The target is a putative NAD(P)H nitroreductase from Myxococcia.

Target sequence: MTTVHDVIAGRRTIQRFRPGTVPDEVLERALVAAQHAPNHKLTWPWRFVVPGPVTRELLFAVGLRLKSAKKGASAELEASVRRNMLVPDRLVVVVQRIDADPARAEEDYAACAAAVQNLMLSLHADGFGSKWGTGGTLRDPEAREALGLSADERAIAFVWIGVPEIVPTPPPRPAGRVTHLP

Starting binder sequence: MTEAERQLEILYKAMESFGEFMQAWEKEIIKRGGENSEEMREFIEVGEEQNARFRKLLLKIIKLMRREAQ

Backbone model:
């Protein structure tokens, strides 16, 4: 029996995905897990966008533009961007509503981050991998328009989801990060 | 078939054909040892221009799909 502790300890960011289907029921279970993140004041600062193939093609084209501007265009760069943005079977964009009060917006970001972590843990428990992406596509105006974001919203995560090609070995974690006070 | 789906089919065929042309062109430049040539710079510019055009058309189609789904 797999415990929550096993899932937390075993989850790794997946850098390389291979082709393969993530079933709808796996994704739905992960989205339910995300909905369980702490925010019991009924503010619900998050929503989830699941782009289909056409939107994914636009996001890929935006990503290619951004990477080409930084690194120079090449067939190698295009292949790399395609591998990163089109090979993962699913994408979940986690969107935060931005409250006008900065303190509230900060709390809401933390709640959305907890939702992202729940999403990723659920996916790992079902044998799939994920990566929390934060590159320039996340804030790009064309991407925002394609995702249907309003002016008071921001994407805080592109969660790439798929079948891992390589599962990294976890590094040793440092000790001594806990301070007990009298 | 919706209008957005018809436009998408046409666009995908154009994108595929253009991609095949660009692959062949890049291979020819490299075969001649021209990876730092004026022709390679032209190749890059053409690719960037077409990426921009394809992005505009994809966004238009996405918006049409949203309207048709309402």
């Amino acid at each position: 029996m797999t415990t929550v502790h096993d899932v937390i300890a075993g989850r790794r960011t997946i850098q390389r995905f291979r082709p393969g289907t993530v079933p709808d029921e796996v994704l739905e279970r992960a989205l339910v897990a995300a909905q369980h993140a702490p925010n019991h004041k009924l503010t619900w600062p998050w929503r989830f966008v699941v782009p289909g193939p056409v939107t994914r093609e636009l996001l890929f084209a935006v990503g290619l533009r951004l990477k080409s501007a930084k690194k120079g265009a090449s067939a190698e760069l295009e292949a790399s961007v395609r591998r990163n943005m089109l090979v993962p079977d699913r994408l979940v964009v986690v969107v935060q509503r931005i409250d006008a009060d900065p303190a509230r917006a900060e709390e809401d970001y933390a709640a959305c981050a907890a939702a992202v972590q729940n999403l990723m843990l659920s996916l790992h428990a079902d044998g799939f991998g994920s990566k929390w992406g934060t590159g320039g596509t996340l804030r790009d105006p064309e991407a925002r328009e394609a995702l249907g974001l309003s002016a008071d919203e921001r994407a805080i995560a592109f969660v790439w989801i798929g079948v891992p090609e390589i599962v990294p070995t976890p590094p040793p974690r440092p000790a001594g990060r806990v301070t007990h006070l009298p | 078939m919706t209008e957005a789906e018809r436009q998408l089919e046409i666009l995908y065929k154009a994108m595929e054909s253009f991609g095949e042309f660009m692959q062949a062109w890049e291979k020819e430049i490299i075969k001649r040892g021209g990876e730092n040539s004026e022709e390679m710079r032209e190749f890059i510019e053409v690719g960037e221009e077409q990426n921009a055009r394809f992005r505009k058309l994809l966004l238009k189609i996405i918006k049409l799909m949203r309207r048709e789904a309402q």

All structures and outcomes here are computed rather than measured, with each change in binding reflecting how a structure prediction model rates that variant's interface.

## Design 1: Y12L

Y12L is predicted to destabilize the complex relative to the starting binder, which remains the running best. Tyr12, in the binder's first helix, rests against target Glu57, and leucine keeps that contact. A wholly nonpolar side chain may be a poorer neighbor for a carboxylate, but the contacts alone do not explain the loss.

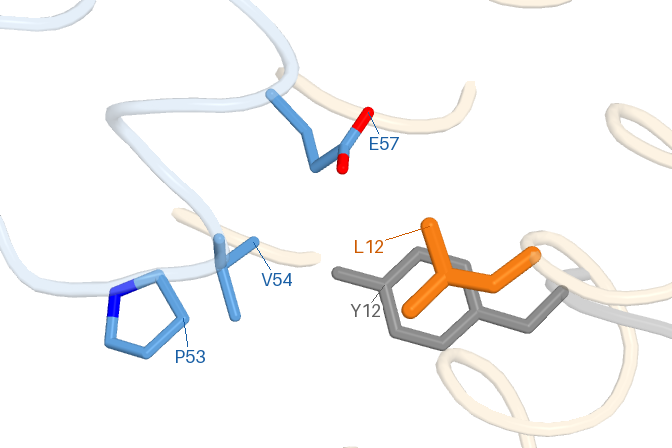
Y12L near target Pro53, Val54 and Glu57, with the old side chain in gray, the new one in orange and target residues in blue. In every panel, a dashed line is a polar contact in that particular model; the text follows the consensus of the predictions, so the two can differ.

## Design 2: I62A

With I62A, the modelled interface deteriorates. Ile62, in the binder's second helix, nestles against Val54, Thr55 and Leu58 on a target helix. The alanine variant cannot be placed reliably, so its contacts are unknown, but a lone methyl group probably leaves this largely hydrophobic patch underfilled.

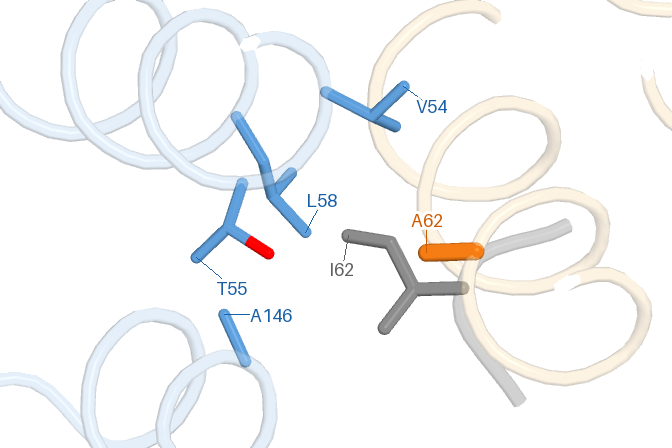
I62A with target Val54, Thr55, Leu58 and Ala146.

## Design 3: M65E

M65E is disfavored by the calculation. Binder Met65, near the end of the second helix, lies against target Val54, whereas glutamate only grazes it. The likely cost is trading a flexible, greasy side chain for a charged one that prefers water to a valine surface.

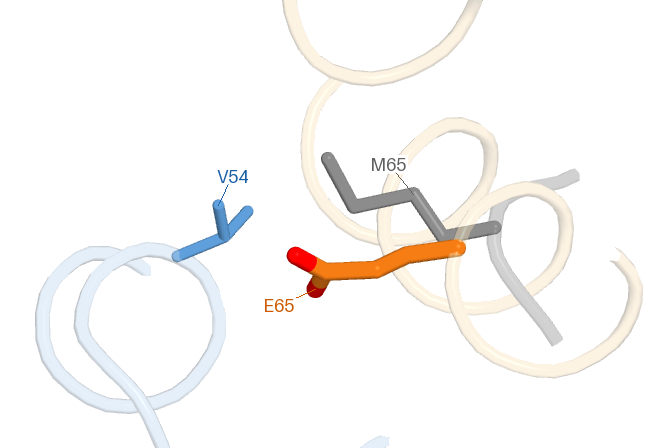
M65E beside target Val54.

## Design 4: Y12L/E26R/R67K

Y12L/E26R/R67K comes out far behind in the prediction. In the running best, binder Tyr12 meets target Glu57, binder Glu26 brushes target Ala75, and binder Arg67 has no consistent partner. The variant's position on the target is uncertain. Y12L is already unfavorable alone, and the charge reversal at position 26 may add to the damage, but its share cannot be separated from that of R67K.

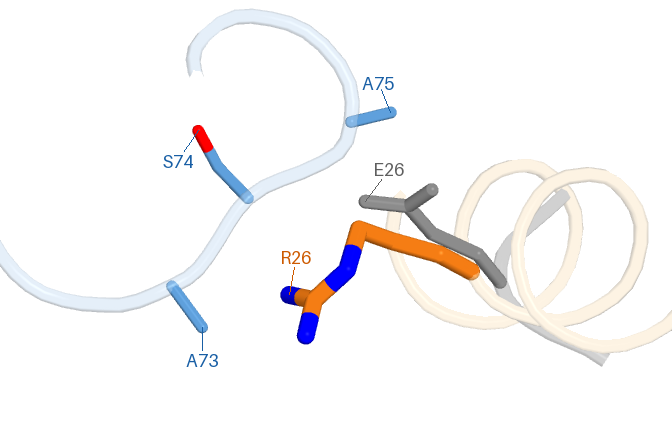
E26R near target Ala73, Ser74 and Ala75, with the variant laid onto the earlier design's pose.

## Design 5: L8E

L8E is predicted to be very harmful. Leu8, early in the binder's first helix, covers target Val54, and with glutamate there the model finds no dependable binding arrangement. As with M65E, a charge replaces a hydrophobic neighbor of this valine, which suggests that it needs nonpolar cover from both binder helices.

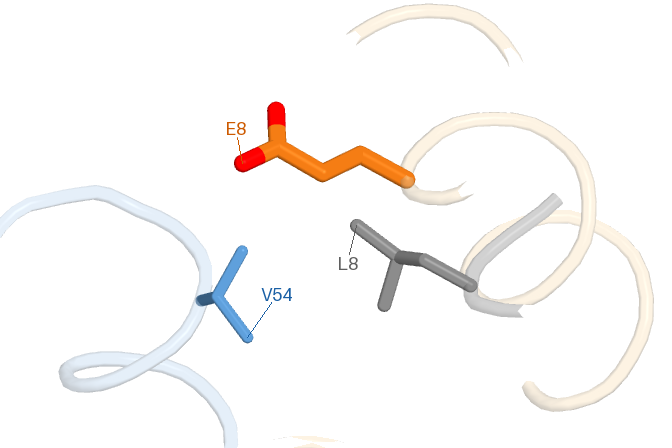
L8E beside target Val54, with the variant laid onto the earlier design's pose.

## Design 6: K63N

K63N is predicted to be harmless, though it brings no gain and is not kept. Binder Lys63 lies along target Glu145 and forms a salt bridge with it, which asparagine replaces with a hydrogen bond. Elsewhere, binder Tyr12 loses touch with target Glu57, and binder Leu59 with target Leu58. A neutral hydrogen-bond donor appears to serve about as well as a positive charge here.

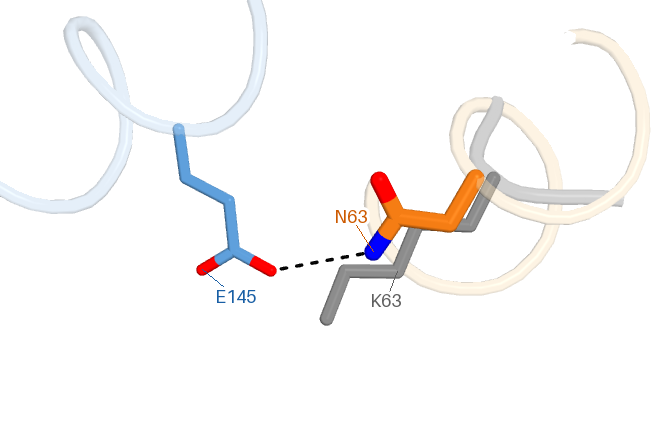
K63N beside target Glu145.

## Design 7: I62P

The calculation strongly disfavors I62P. Binder Ile62's contacts with target Val54, Thr55 and Leu58 give way to a complex too uncertain to interpret. Proline lacks isoleucine's reach and has no backbone NH to donate within a helix, so it probably both underfills the patch and distorts the binder's second helix.

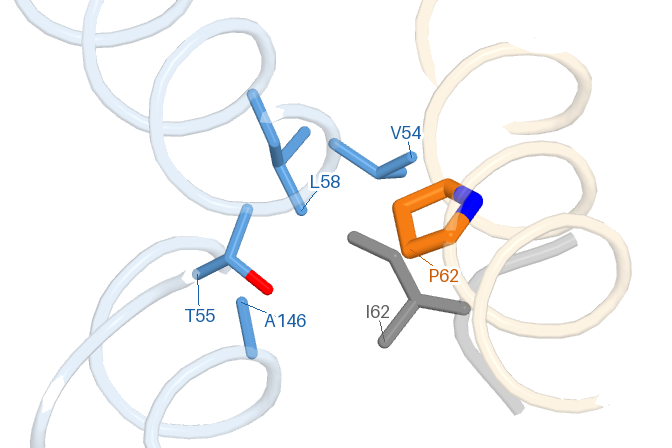
I62P with target Val54, Thr55, Leu58 and Ala146.

## Design 8: L59M

The modelled interface improves with L59M, and this design becomes the running best. Binder Leu59, in the second helix, bridges two target helices, touching Leu58 on one and Glu145 and Ala146 on the other. Methionine has the same partners, so no new contact explains the gain. Its longer, unbranched chain may simply settle between them more comfortably.

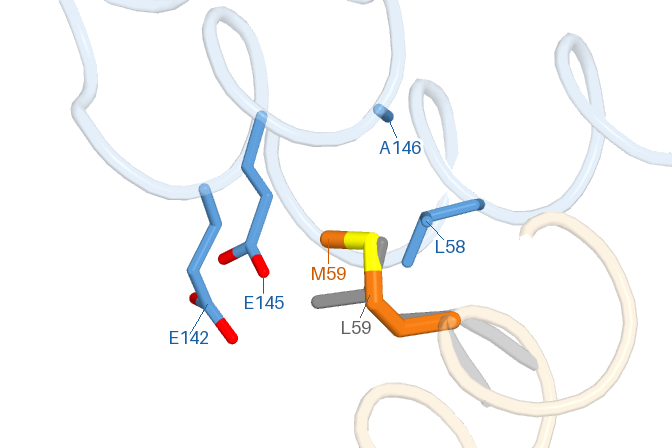
L59M with target Leu58, Glu142, Glu145 and Ala146.

## Design 9: R55K

R55K is predicted to destabilize the complex severely. Binder Arg55, in the second helix, stretches across target Leu58, Ala61, Val62 and Arg65 and forms a salt bridge with target Glu142, despite the like charge of Arg65 nearby. Lysine preserves the charge, yet yields no trustworthy placement. Arginine's reach and its flat guanidinium group, able to donate several hydrogen bonds, therefore seem to matter beyond charge alone.

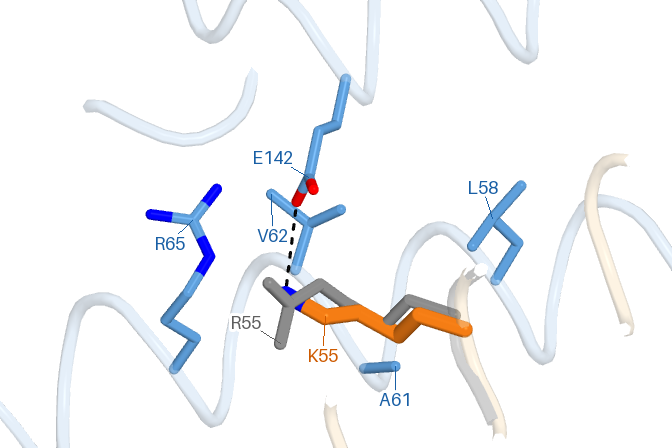
R55K with target Leu58, Ala61, Val62, Arg65 and Glu142.

## Design 10: I62Q

I62Q falls far behind the running best in the prediction. Binder Gln62 still touches target Val54 and hydrogen-bonds to target Thr55 and the backbone of target Ala146, but it gives up isoleucine's contact with target Leu58. Binder Arg55 also loses that leucine, and binder Arg66 loses its hydrogen bond to the target's Ala146 backbone, while binder Leu58 picks up target Val54. Together with the alanine and proline results, this suggests that position 62 needs hydrophobic bulk that new hydrogen bonds cannot replace.

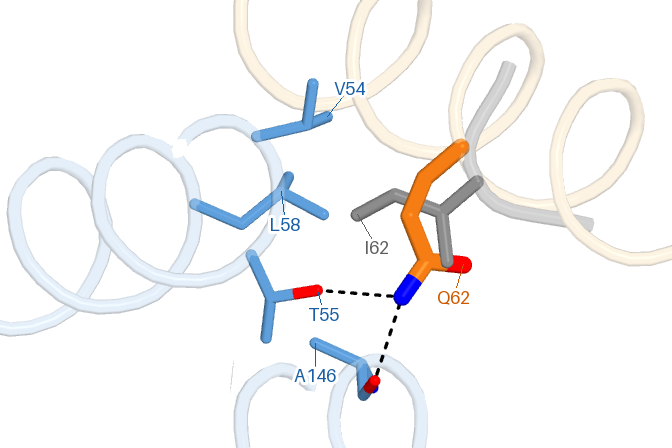
I62Q with target Val54, Thr55, Leu58 and Ala146.

## Design 11: E26D/I44V/R55Y

The modelled interface deteriorates sharply with E26D/I44V/R55Y, and the binder has no reliable position. The substitutions shorten binder Glu26, which skims target Ser74 and Ala75, trim binder Ile44, which meets target loop residue Ala73, and remove binder Arg55's salt bridge to target Glu142. Losing the arginine is a plausible cause given R55K, but none of the three is tested alone.

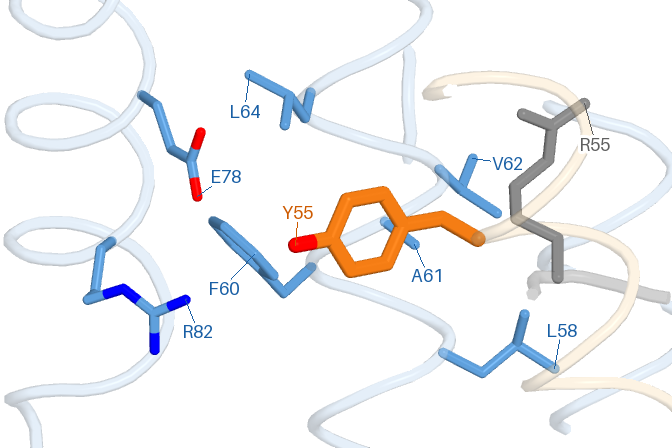
R55Y near target Leu58, Phe60, Ala61, Val62, Leu64, Glu78 and Arg82, with the variant laid onto the earlier design's pose.

## Design 12: L8F

L8F is predicted to stabilize the complex greatly and joins L59M in the running best. Where binder Leu8 reaches only target Val54, phenylalanine spreads over target Pro53, Val54 and Glu57. More of the binder engages too: Met15 meets target Glu57, Ile61 meets target Val54, and Asn51 hydrogen-bonds to the backbone of target Ala61. Binder Lys63 no longer lies along target Glu145, though their salt bridge persists. The broad nonpolar ring probably covers this end of the target helix better and helps seat both binder helices.

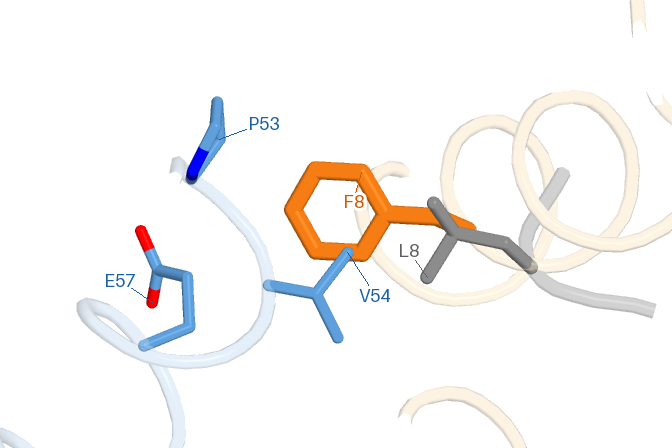
L8F with target Pro53, Val54 and Glu57.

## Design 13: Y12K/G19S/E26Y

Y12K/G19S/E26Y comes out ahead in the prediction, and all three first-helix substitutions carry forward. Binder Lys12 drops tyrosine's contact with target Glu57 and finds no regular partner. Binder Ser19 adds a hydrogen bond to target Glu78, where glycine had no lasting contact. Binder Tyr26 lies against target Ser74 and Ala75, as glutamate does in the preceding best, but without its hydrogen bond to the Ala75 backbone.

The serine's bond or the ring's broader surface could be responsible, though neither is isolated. Tyr12's contact is evidently dispensable in this combination, so the Y12L result may say more about leucine than about any need for tyrosine.

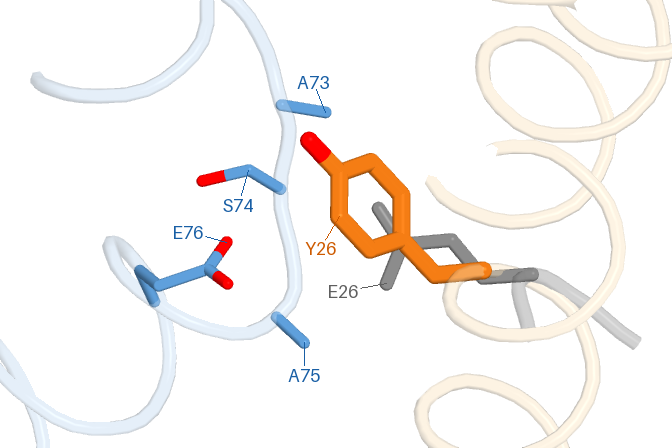
E26Y with target Ala73, Ser74, Ala75 and Glu76.

## Design 14: F43Y/K60E

F43Y/K60E is predicted to be helpful, and both second-helix substitutions enter the running best. Binder Tyr43 sits against target Ala73 just as phenylalanine does, while binder position 60 has no stable target contact as either lysine or glutamate. The contacts leave the gain unexplained. The added hydroxyl may suit a partly exposed site, or the charge reversal may act within the binder.

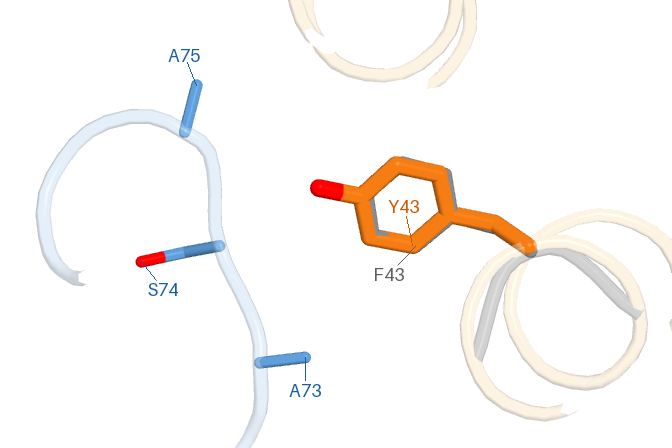
F43Y with target Ala73, Ser74 and Ala75.

## Design 15: R55Y/K63R

R55Y/K63R is disfavored by the calculation and is not kept. Binder Tyr55 retains arginine's contacts with target Leu58, Ala61, Val62 and Glu142, but leaves target Arg65 and exchanges the Glu142 salt bridge for a hydrogen bond to that residue's backbone. Binder Arg63 keeps the salt bridge to target Glu145. Further along, binder Ile62 loses target Thr55, and binder Arg66 loses its bond to the backbone of target Ala146.

Relieving the like-charge pairing with target Arg65 apparently does not make up for these losses. Since position 63 tolerates asparagine, R55Y is the likelier cause, though the pair is tested only together.

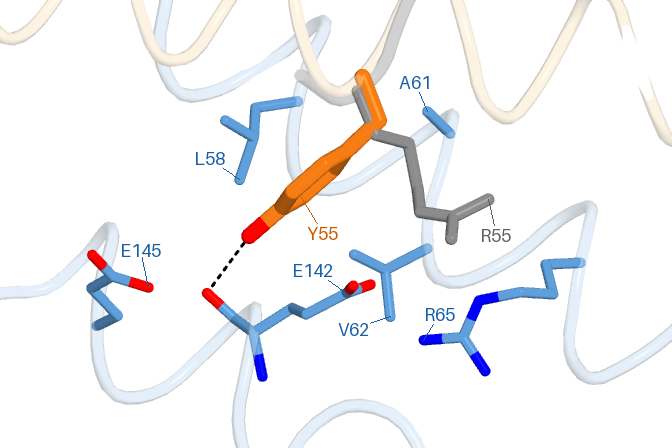
R55Y with target Leu58, Ala61, Val62, Arg65, Glu142 and Glu145.

## Design 16: F8Y/R55M/L58A

The prediction puts F8Y/R55M/L58A far behind, with no well-defined complex. F8Y adds a hydroxyl to the binder ring covering target Pro53, Val54 and Glu57. R55M removes the charge that pairs with target Glu142, and L58A cuts back the binder leucine lying against target Glu57 and Leu58. All three alter contacts along the same target helix, and any of them could contribute.

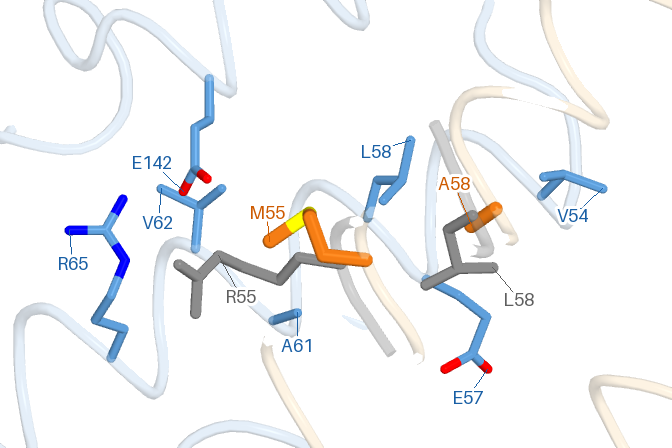
R55M and L58A with target Val54, Glu57, Leu58, Ala61, Val62, Arg65 and Glu142.

## Design 17: F8M/M15Y/Y26N

F8M/M15Y/Y26N is predicted to destabilize the complex heavily, so the running best stands. Binder Met8 keeps none of phenylalanine's hold on target Pro53, Val54 and Glu57. Binder Tyr15 preserves methionine's contact with target Glu57 and adds a hydrogen bond to it, while binder Asn26 leaves target Ser74 and Ala75 to hydrogen-bond with target Glu78. Binder Tyr43 also loses target Ala73, and binder Met65 loses target Val54. The new polar contacts seem a poor exchange for the lost packing, although no single substitution can be blamed.

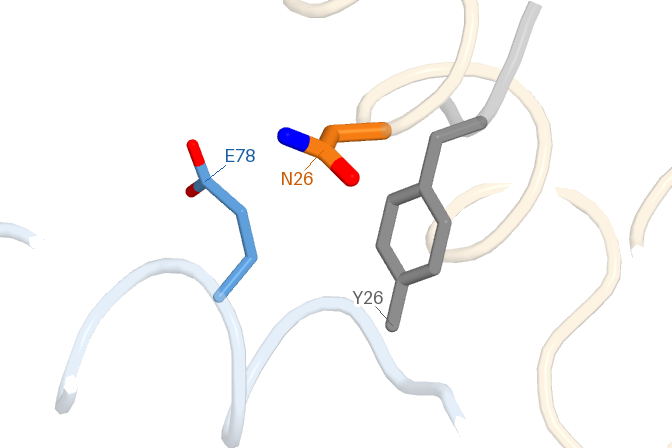
Y26N near target Glu78, with the old binder laid onto the new pose.

## The final design

The overall best is design 14, which carries L8F/Y12K/G19S/E26Y/F43Y/L59M/K60E. It comes out far ahead of the starting binder in the prediction, and its interface is modelled with confidence.

Final binder sequence: MTEAERQFEILKKAMESFSEFMQAWYKEIIKRGGENSEEMREYIEVGEEQNARFRKLLMEIIKLMRREAQ

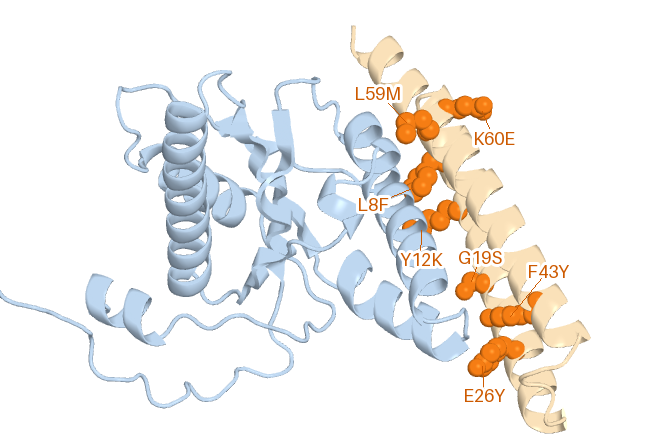
The whole final complex, with the target in pale blue, the binder in pale orange and the side chains that differ from the start as orange spheres.

## What this target wants from a binder

The predictions favor generous hydrophobic cover of the target helix bearing Val54 and Leu58. On the binder, that means phenylalanine at position 8, isoleucine at 62 and methionine at 59 and 65, with Met15, Leu58 and Ile61 completing the surface. They also favor arginine at binder position 55, where it can lie across that helix and pair with target Glu142.

Polar contacts border this core. Binder position 63 can meet target Glu145 with either lysine or asparagine, binder Arg66 bonds to the backbone of target Glu145 and Ala146, and binder Asn51 to that of target Ala61. Tyrosines at binder positions 26 and 43, against target Ala73 to Ala75, and serine at 19, facing target Glu78, are favored only as parts of combinations.

The calculations argue against glutamate at binder positions 8 and 65, leucine at 12, and small, polar or helix-breaking residues at 62. They also argue against replacing binder Arg55, even with lysine, and against giving up hydrophobic packing for extra hydrogen bonds.